A helical minibinder against a DUF3575 domain-containing protein

The starting design was an 80-residue minibinder that laid two helices across the strands of its target, a DUF3575 domain-containing protein from Flavobacteriia. All structures and effects were computed, and none was confirmed by experiment.

Target sequence: MKKLLIVITMFISSFSQAQQEISVDLGDALAMKTLELTYEYYINPQSSIGVSALFNFEGRTSDFRYNEDRMITPFFRHYFTNNQNWNYFGEVFLGVNTGEDEVEIDGVKSYEDYTDGALGVSIGSKYVSSGGFVVAIHGGIGRNMFGSASPIIVPRVGVNLGYRF

Starting design: DDDEEYNKEAAKIFLAVLEFFLPALEKDKEALRKKKRRRKRSHGRRGSSDDDDDDEEEALIDYMEMVVKIMKAFLDLAEN

Structure prediction before any mutation:
């Protein structure tokens, strides 16, 4: 019991001192009616892990939308520079994504849900002000690996505004 | 120290993954481009139909071209 409490206390203390970021993708929000929120935890100054949650609010019949309705994207980032304000990074991600695809059975059209996992890479650039304001851009491509009804290519692009604390 | 070794290995692994992934993306892009060309040949003669699907596919192909070009430049910069 005492050792578990010590570990929990050390974990909470580490969380309080570790650099973290939360951000929103304004590019997807303004261009695609799609909300993406990102949480990033820095393991060290040049490595981080995180997760993005994407929610697509565009209608199925819209001419210009992402195929995915929802996506949860755990990722790992490596920052190739450690400058004070502006750095660039590479990212490997797994986008667990869901959507709907139209299927036809006996001449009757219906919708079939799909769930797939897309493995991908992205690159980006991030500016962090001395006060903790974050501006980042990133672009990448994932490839769905497991399903047959899902799209094969999953784009991952954004212009993020956020805060480092 | 251990952080520097970790970050050095992480950089190497990412670049290796990128070198592997780019050829696969080029094949996928080319397959999409061939599919679009076949559709245009059967389409552009007569019976003009919904062009919105073509616009979405063209946007995806353009995005893939841009991202692949940037990733190749990134790879060249990071390895030199």
């Amino acid at each position: 019991m005492k050792k578990l409490l010590i570990v929990i206390t050390m974990f909470i203390s580490s969380f309080s001192q570790a650099q973290q970021e939360i951000s929103v993708d304004l590019g997807d929000a303004l261009a695609m009616k799609t909300l993406e929120l990102t949480y990033e935890y820095y393991i060290n100054p040049q490595s981080s892990i995180g997760v993005s949650a994407l929610f697509n609010f565009e209608g199925r019949t819209s001419d210009f939308r992402y195929n995915e309705d929802r996506m949860i994207t755990p990722f790992f980032r490596h920052y190739f520079t450690n400058n004070q304000n502006w750095n660039y990074f590479g990212e490997v991600f797994l986008g667990v994504n869901t959507g709907e695809d139209e299927v036809e059975i006996d001449g009757v059209k219906s919708y079939e849900d799909y769930t797939d996992g897309a493995l991908g890479v992205s690159i980006g650039s991030k500016y962090v002000s001395s006060g903790g304001f974050v501006v980042a851009i990133h672009g990448g491509i994932g490839r769905n690996m497991f399903g047959s009804a899902s799209p094969i290519i999953v784009p991952r692009v954004g212009v993020n505004l956020g805060y480092r604390f | 120290d251990d952080d520097e070794e970790y970050n050095k290995e992480a950089a190497k692994i990412f670049l290796a993954v990128l070198e592997f992934f780019l050829p696969a993306l080029e094949k996928d892009k080319e397959a999409l481009r061939k599919k679009k060309r076949r559709r245009k040949r059967s389409h552009g003669r007569r019976g003009s139909s919904d062009d919105d699907d073509d616009d979405e596919e063209e946007a995806l192909i353009d995005y893939m071209e841009m991202v692949v070009k940037i990733m190749k430049a990134f790879l060249d910069l990071a390895e030199n």

On the binder's first helix, Asn7 hydrogen-bonded to target Asn44 and Ser47, while Tyr6, Ala10 and Ala11 covered target Phe76, His78 and Phe80. Binder Phe14 lay over target Gly90 and its neighbours, and binder Asp28 formed a salt bridge with target Arg143. On the second helix, Tyr63 hydrogen-bonded to the target backbone at Gly140 and Arg156, followed by nonpolar side chains resting on target Ile141, Val121 and Ile123.

1. Tyr6Asp + Asn7Met had a strongly negative predicted effect relative to the start. The tyrosine had rested on target Ser47 and Phe76, beside the asparagine's hydrogen bonds. Aspartate offers no ring and methionine cannot reproduce those bonds, so either swap may explain why this candidate could not be placed reliably.

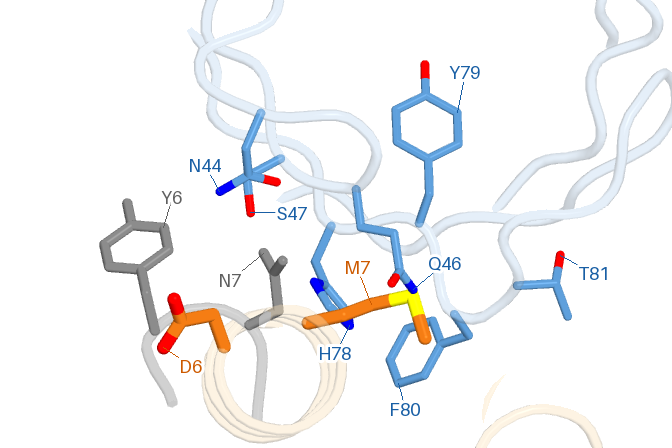
Tyr6Asp + Asn7Met overlaid on the earlier pose, with old side chains gray, new ones orange, and target residues including Asn44, Ser47 and His78 blue. Here and below, any dashes link polar atoms that lie close in one sampled model; the description keeps to bonds found in a majority of the models.

2. For Ala24Gln + Glu79Gln, the predicted effect was positive, and the candidate became the running best. Binder Ala24 had made no lasting contact, whereas the longer, polar glutamine reached target Arg143. Binder position 79 had no steady partner before or after. The new contact is a plausible cause, although the accompanying loss of a negative charge could also have mattered.

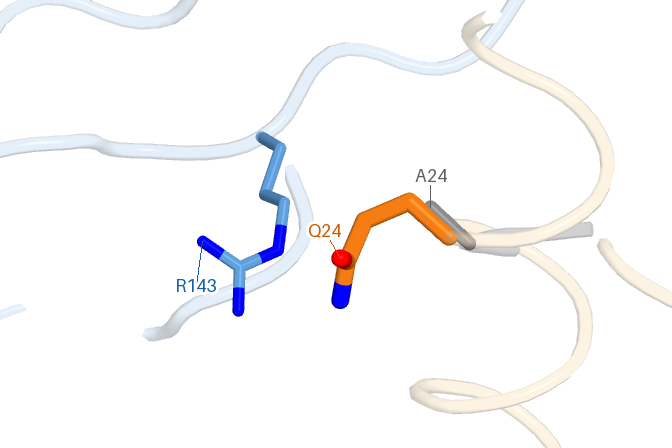
Ala24Gln beside target Arg143.

3. Tyr6His + Asn7Ala + Met64Ala gave a large negative predicted effect, and no dependable binding arrangement emerged. Histidine put a smaller, more polar ring where tyrosine had met target Phe76. The alanines removed both the amide that bonded to target Asn44 and Ser47 and the methionine that covered target Ile141 and Ile153, probably weakening the hold of both helices.

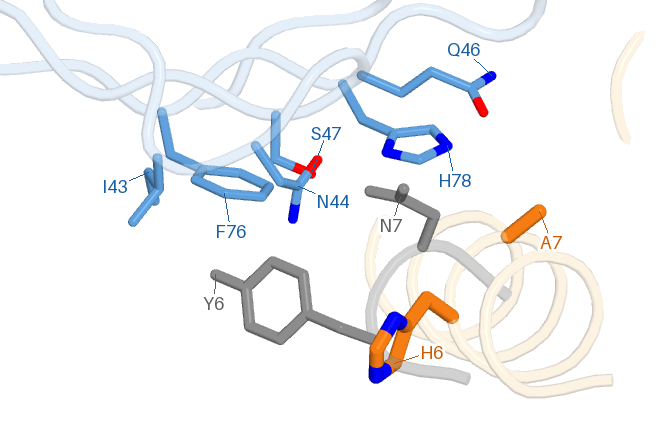
Tyr6His + Asn7Ala near target Asn44, Ser47, Phe76 and His78.

4. The predicted effect of Asn7Ala + Phe21Leu was strongly negative. Binder Ala7 lacked the asparagine's hydrogen bonds and only grazed target His78. Leucine met target Leu119, whereas phenylalanine had lain against target Gly120, Val121 and Arg143. The binder also shifted, taking its Ala11 off target His78 and Phe80, which suggests that the lost bonds had helped hold the helix in register.

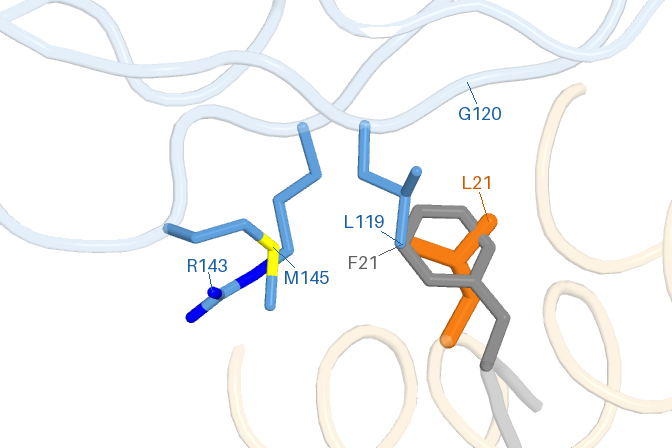
Phe21Leu near target Leu119, Gly120 and Arg143, with the old binder overlaid on the new pose.

5. Asn7Ala + Phe21Leu + Ser48Lys also had a strongly negative predicted effect. Again the bonds to target Asn44 and Ser47 vanished, the leucine settled on target Leu119, and the binder moved. The lysine in the binder's loop found no regular partner, like the serine before it, and did not rescue the other two swaps.

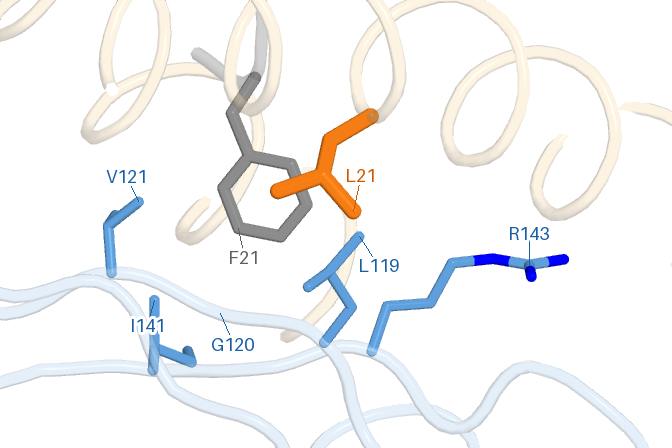
Phe21Leu among target Leu119, Gly120, Val121 and Arg143.

6. With Glu56His + Leu60Met + Val67Met, the predicted effect was large and negative, and the binder's placement became uncertain. The glutamate had touched target Asp63 and Phe64, the leucine target Ile153 and Pro155, and the valine target Ile141. Flexible methionines may have fitted these nonpolar sites less well than branched side chains, but no single swap could be blamed.

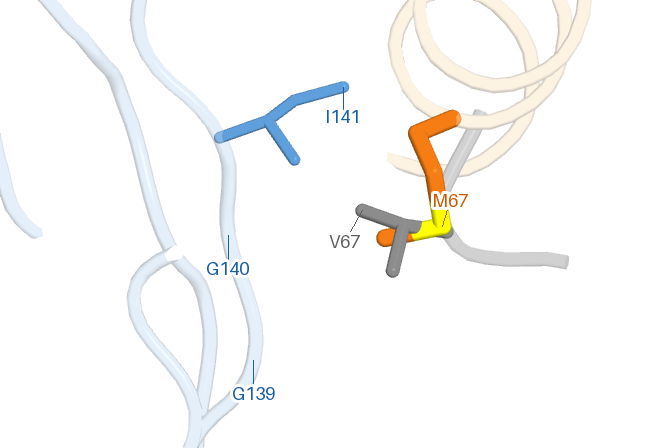
Val67Met beside target Gly139, Gly140 and Ile141.

7. Phe14Tyr + Gln24Phe + Leu32Phe produced a strongly negative predicted effect and no convincing complex. Binder Phe14 had occupied a largely nonpolar patch including target Phe80, Val92, Val121 and Ile123, where an added hydroxyl might be costly to bury. The other swaps put bulky rings where glutamine had met target Arg143 and leucine had brushed target Ile153, so crowding was also possible.

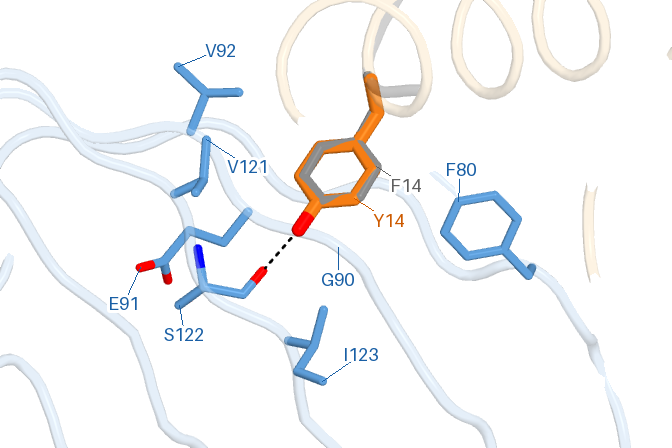
Phe14Tyr among target Phe80, Gly90, Val92, Val121 and Ile123.

8. Asn7Ala + Tyr63Ile was strongly negative in its predicted effect. Besides giving up the bonds to target Asn44 and Ser47, it lost the tyrosine that bonded to the backbone of target Gly140 and Arg156. Isoleucine has no hydroxyl to take that role. Removing a polar anchor from each helix may be why no reliable pose remained.

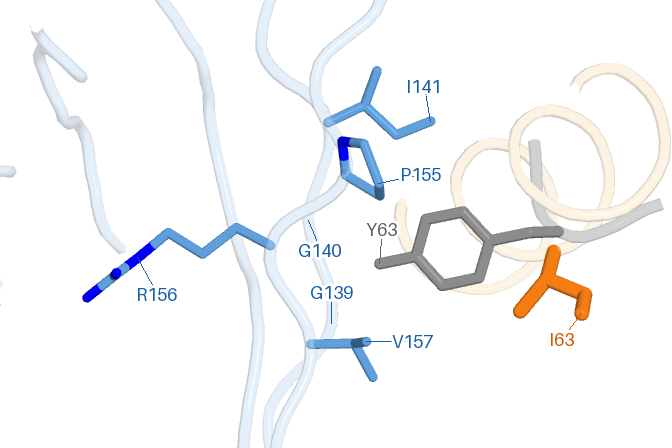
Tyr63Ile overlaid on the earlier pose, near target Gly140, Pro155, Arg156 and Val157.

9. Asp3Glu + Leu15Pro + Val17Gly had a negative predicted effect. Glutamate kept the contact with target Asn44, proline lost leucine's contact with target Phe80, and glycine, like valine, only skimmed target Val92 and Val121. Binder Ile13 gained contacts, but binder Asn7 lost its bond to target Ser47. Proline and glycine both tend to destabilize helices, which may have contributed.

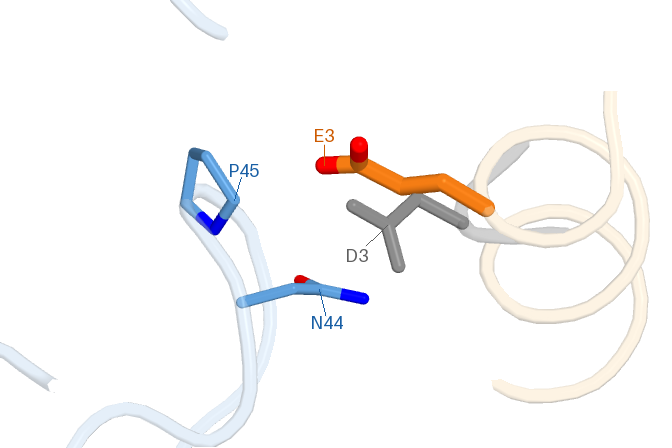
Asp3Glu beside target Asn44 and Pro45.

10. Leu25Phe + Val67Leu + Val68Ile brought a positive predicted effect, and all three swaps entered the running best. Phenylalanine kept the contact with target Ile141 and added target Val121. Binder Leu67 covered target Gly139 and Gly140 as well as Ile141, while binder position 68 stayed at the fringe. Glycines leave room on a strand's surface, and modestly larger nonpolar side chains probably filled this region better.

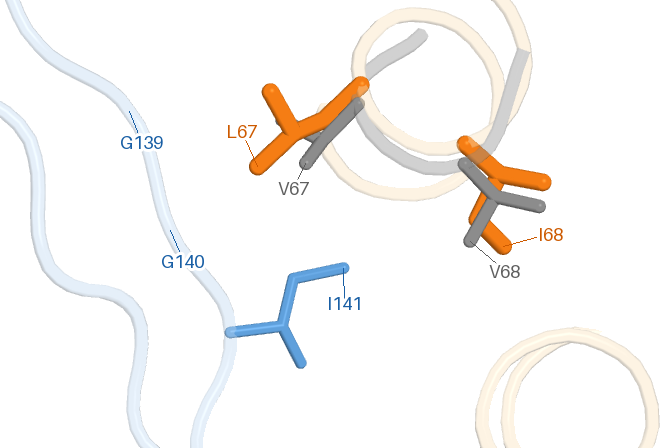
Val67Leu + Val68Ile near target Gly139, Gly140 and Ile141.

11. For Asn7Ala + Leu32Thr + Leu60Ala, the predicted effect was strongly negative, leaving the binder without a well-defined position. Binder Leu32 had held no steady contact, so the likelier causes were the missing hydrogen bonds to target Asn44 and Ser47 and the shortening of binder Leu60, which had leaned on target Ile153.

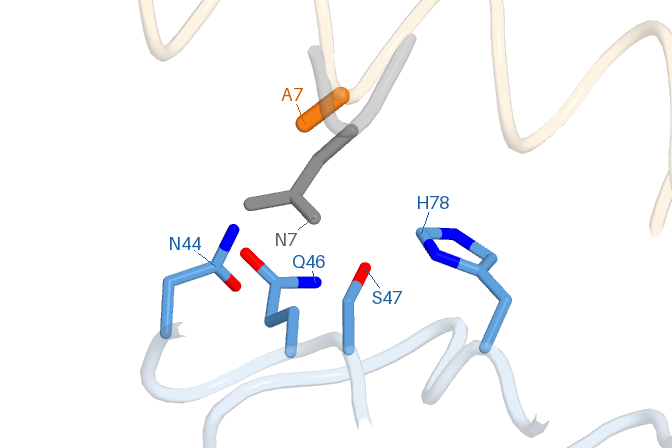
Asn7Ala overlaid on the earlier pose, near target Asn44, Gln46, Ser47 and His78.

12. Gln24Asp + Phe25Leu + Leu67Phe carried a large negative predicted effect. Aspartate scarcely reached target Arg143 despite its complementary charge. Binder position 25 gave up target Val121, which the new ring at binder position 67 picked up. Elsewhere, binder Phe14 lost target Ile123 and binder Leu15 lost target Phe80, suggesting that moving the ring between helices disturbed the packing.

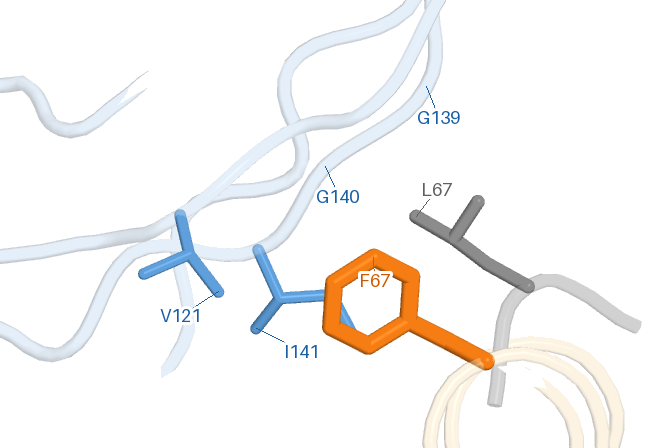
Leu67Phe near target Val121, Gly139, Gly140 and Ile141.

13. The predicted effect of Asn7Asp + Ala11Val + Glu65Ile was strongly negative, with no trustworthy pose. Aspartate resembles asparagine in shape, but would bring a charge and no side-chain hydrogen-bond donor to target Asn44 and Ser47. Valine may also have crowded target His78 and Phe80, where alanine had fitted. Binder Glu65 had made no consistent contact.

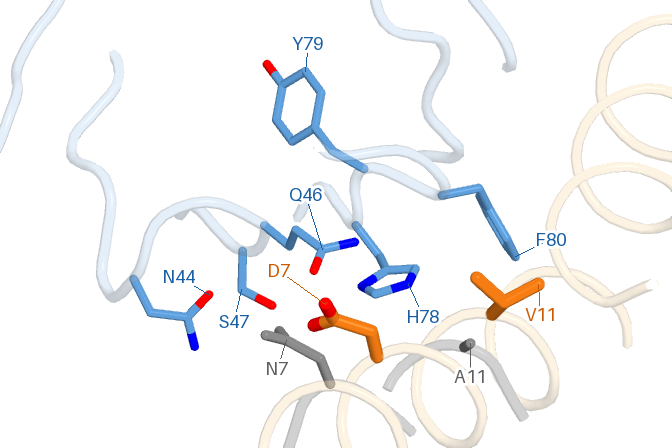
Asn7Asp + Ala11Val overlaid on the earlier pose, near target Asn44, Ser47, His78 and Phe80.

14. Leu18Ala + Glu56His + Glu57Leu had a positive predicted effect and became the running best. Alanine settled against target Val121, which leucine had only brushed. Histidine gave up glutamate's hydrogen bond to the backbone of target Phe64 and lightly touched target Asp63 and Arg65, while binder position 57 remained unengaged. Binder Asp50 gained a salt bridge to target Lys109. Closer seating of the first helix or less negative charge near target Asp63 could each have helped.

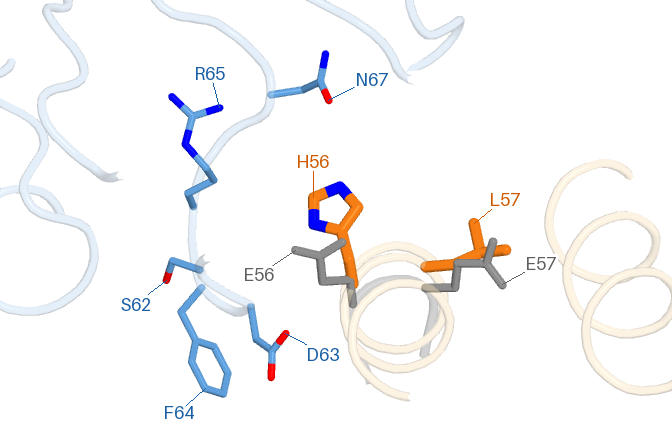
Glu56His + Glu57Leu near target Asp63, Phe64 and Arg65.

15. With Phe21Leu + Ser49Lys, the predicted effect was about neutral, and neither swap was kept. Leucine retained phenylalanine's contact with target Leu119 and added target Gly120 and Val121, while binder position 49 stayed free of lasting contacts. This points toward Asn7Ala as the main liability in candidates 4 and 5, although those were built on an earlier design.

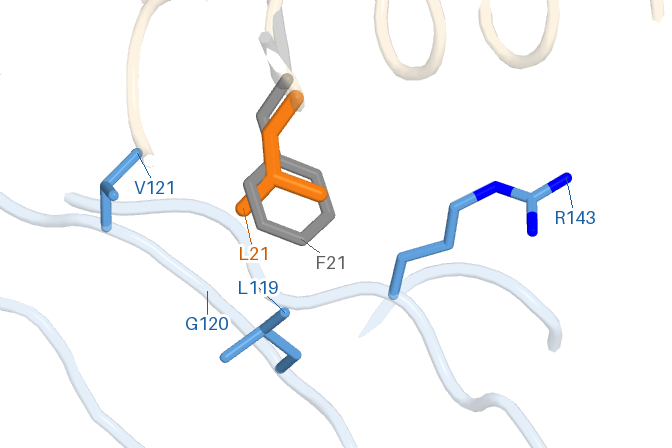
Phe21Leu beside target Leu119, Gly120, Val121 and Arg143.

16. Asp3Asn + Ala10Val + Asp52His gave a strongly negative predicted effect. Histidine replaced a like-charge approach to target Asp63 with a hydrogen bond, but binder position 3 lost target Asn44. Valine still touched target Phe76 and His78, yet binder Phe14, Val17 and Ala18 all lost target Val121. Its extra bulk may have propped the helix away from the strands, outweighing the new bond.

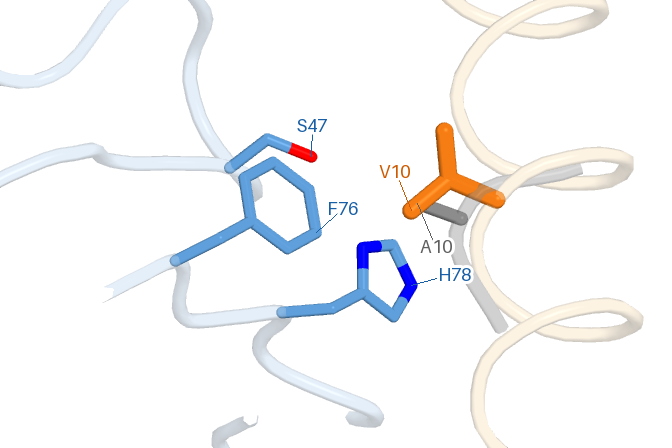
Ala10Val beside target Ser47, Phe76 and His78.

17. Leu60Val + Tyr63Glu + Leu67Tyr had a large negative predicted effect, and the complex could not be modelled with confidence. Glutamate put a charge where tyrosine had covered target Pro155 and Val157 and bonded to the nearby backbone. Valine offered less reach toward target Ile153, and the new tyrosine may have been too large for leucine's place over target Gly139, Gly140 and Ile141.

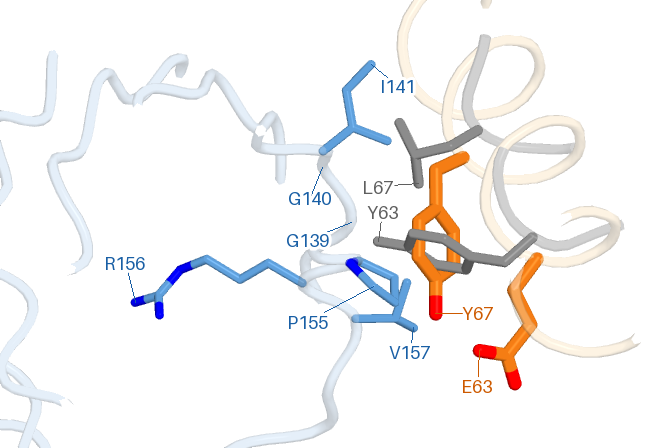
Tyr63Glu + Leu67Tyr near target Gly140, Ile141, Pro155 and Arg156.

18. For Ala10Asn + Ala11Ser + Phe21Gly, the predicted effect was strongly negative, and no clear binding mode remained. Polar groups replaced the methyls that had nestled against target Phe76, His78 and Phe80, while glycine removed the ring resting on target Leu119. Poorer nonpolar packing and a less stable helix were both plausible causes.

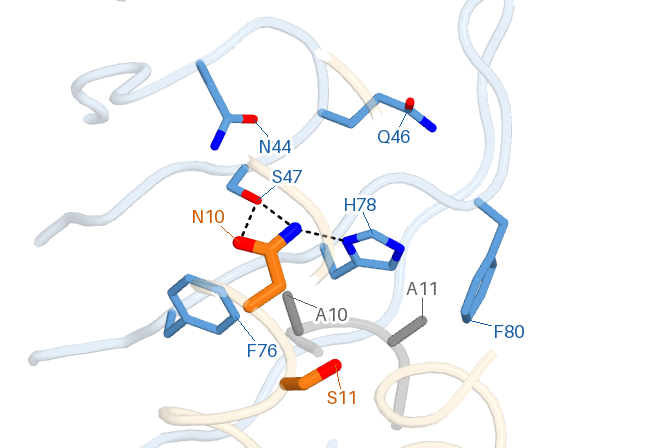
Ala10Asn + Ala11Ser near target Phe76, His78 and Phe80.

The best design overall was candidate 14, whose predicted effect relative to the start was strongly positive and whose interface was modelled with confidence. It carried Leu18Ala + Ala24Gln + Leu25Phe + Glu56His + Glu57Leu + Val67Leu + Val68Ile + Glu79Gln.

Final design: DDDEEYNKEAAKIFLAVAEFFLPQFEKDKEALRKKKRRRKRSHGRRGSSDDDDDDHLEALIDYMEMLIKIMKAFLDLAQN

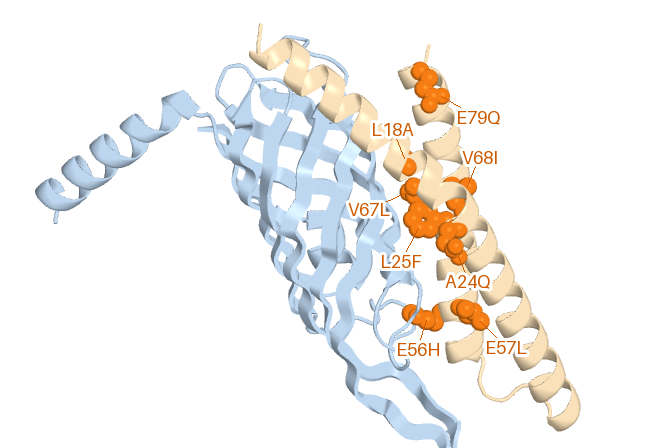
The whole final complex, with the target pale blue, the binder pale orange, and side chains that differ from the start as orange spheres.

The predictions favored a broad nonpolar face positioned by a few polar anchors, although swaps always came in groups, so each preference is an inference. The anchors were binder Asn7, bonding to target Asn44 and Ser47, and binder Tyr63, bonding to the target backbone at Gly140 and Arg156. Every candidate that replaced either fared far worse. Binder Asp28, never swapped, supplied a salt bridge to target Arg143, with binder Gln24 alongside.

Across that face, the favored binder had alanines at positions 10, 11 and 18, aromatic rings at 6, 14 and 25, and leucines at 60 and 67, with Met64, Met71 and Phe74 extending the nonpolar cover. Binder position 21 appeared to accept either phenylalanine or leucine. The predictions disfavored candidates with larger or polar side chains at binder positions 10 and 11, a hydroxyl on the ring at 14, methionine or an aromatic ring at 67, or proline or glycine within the first helix.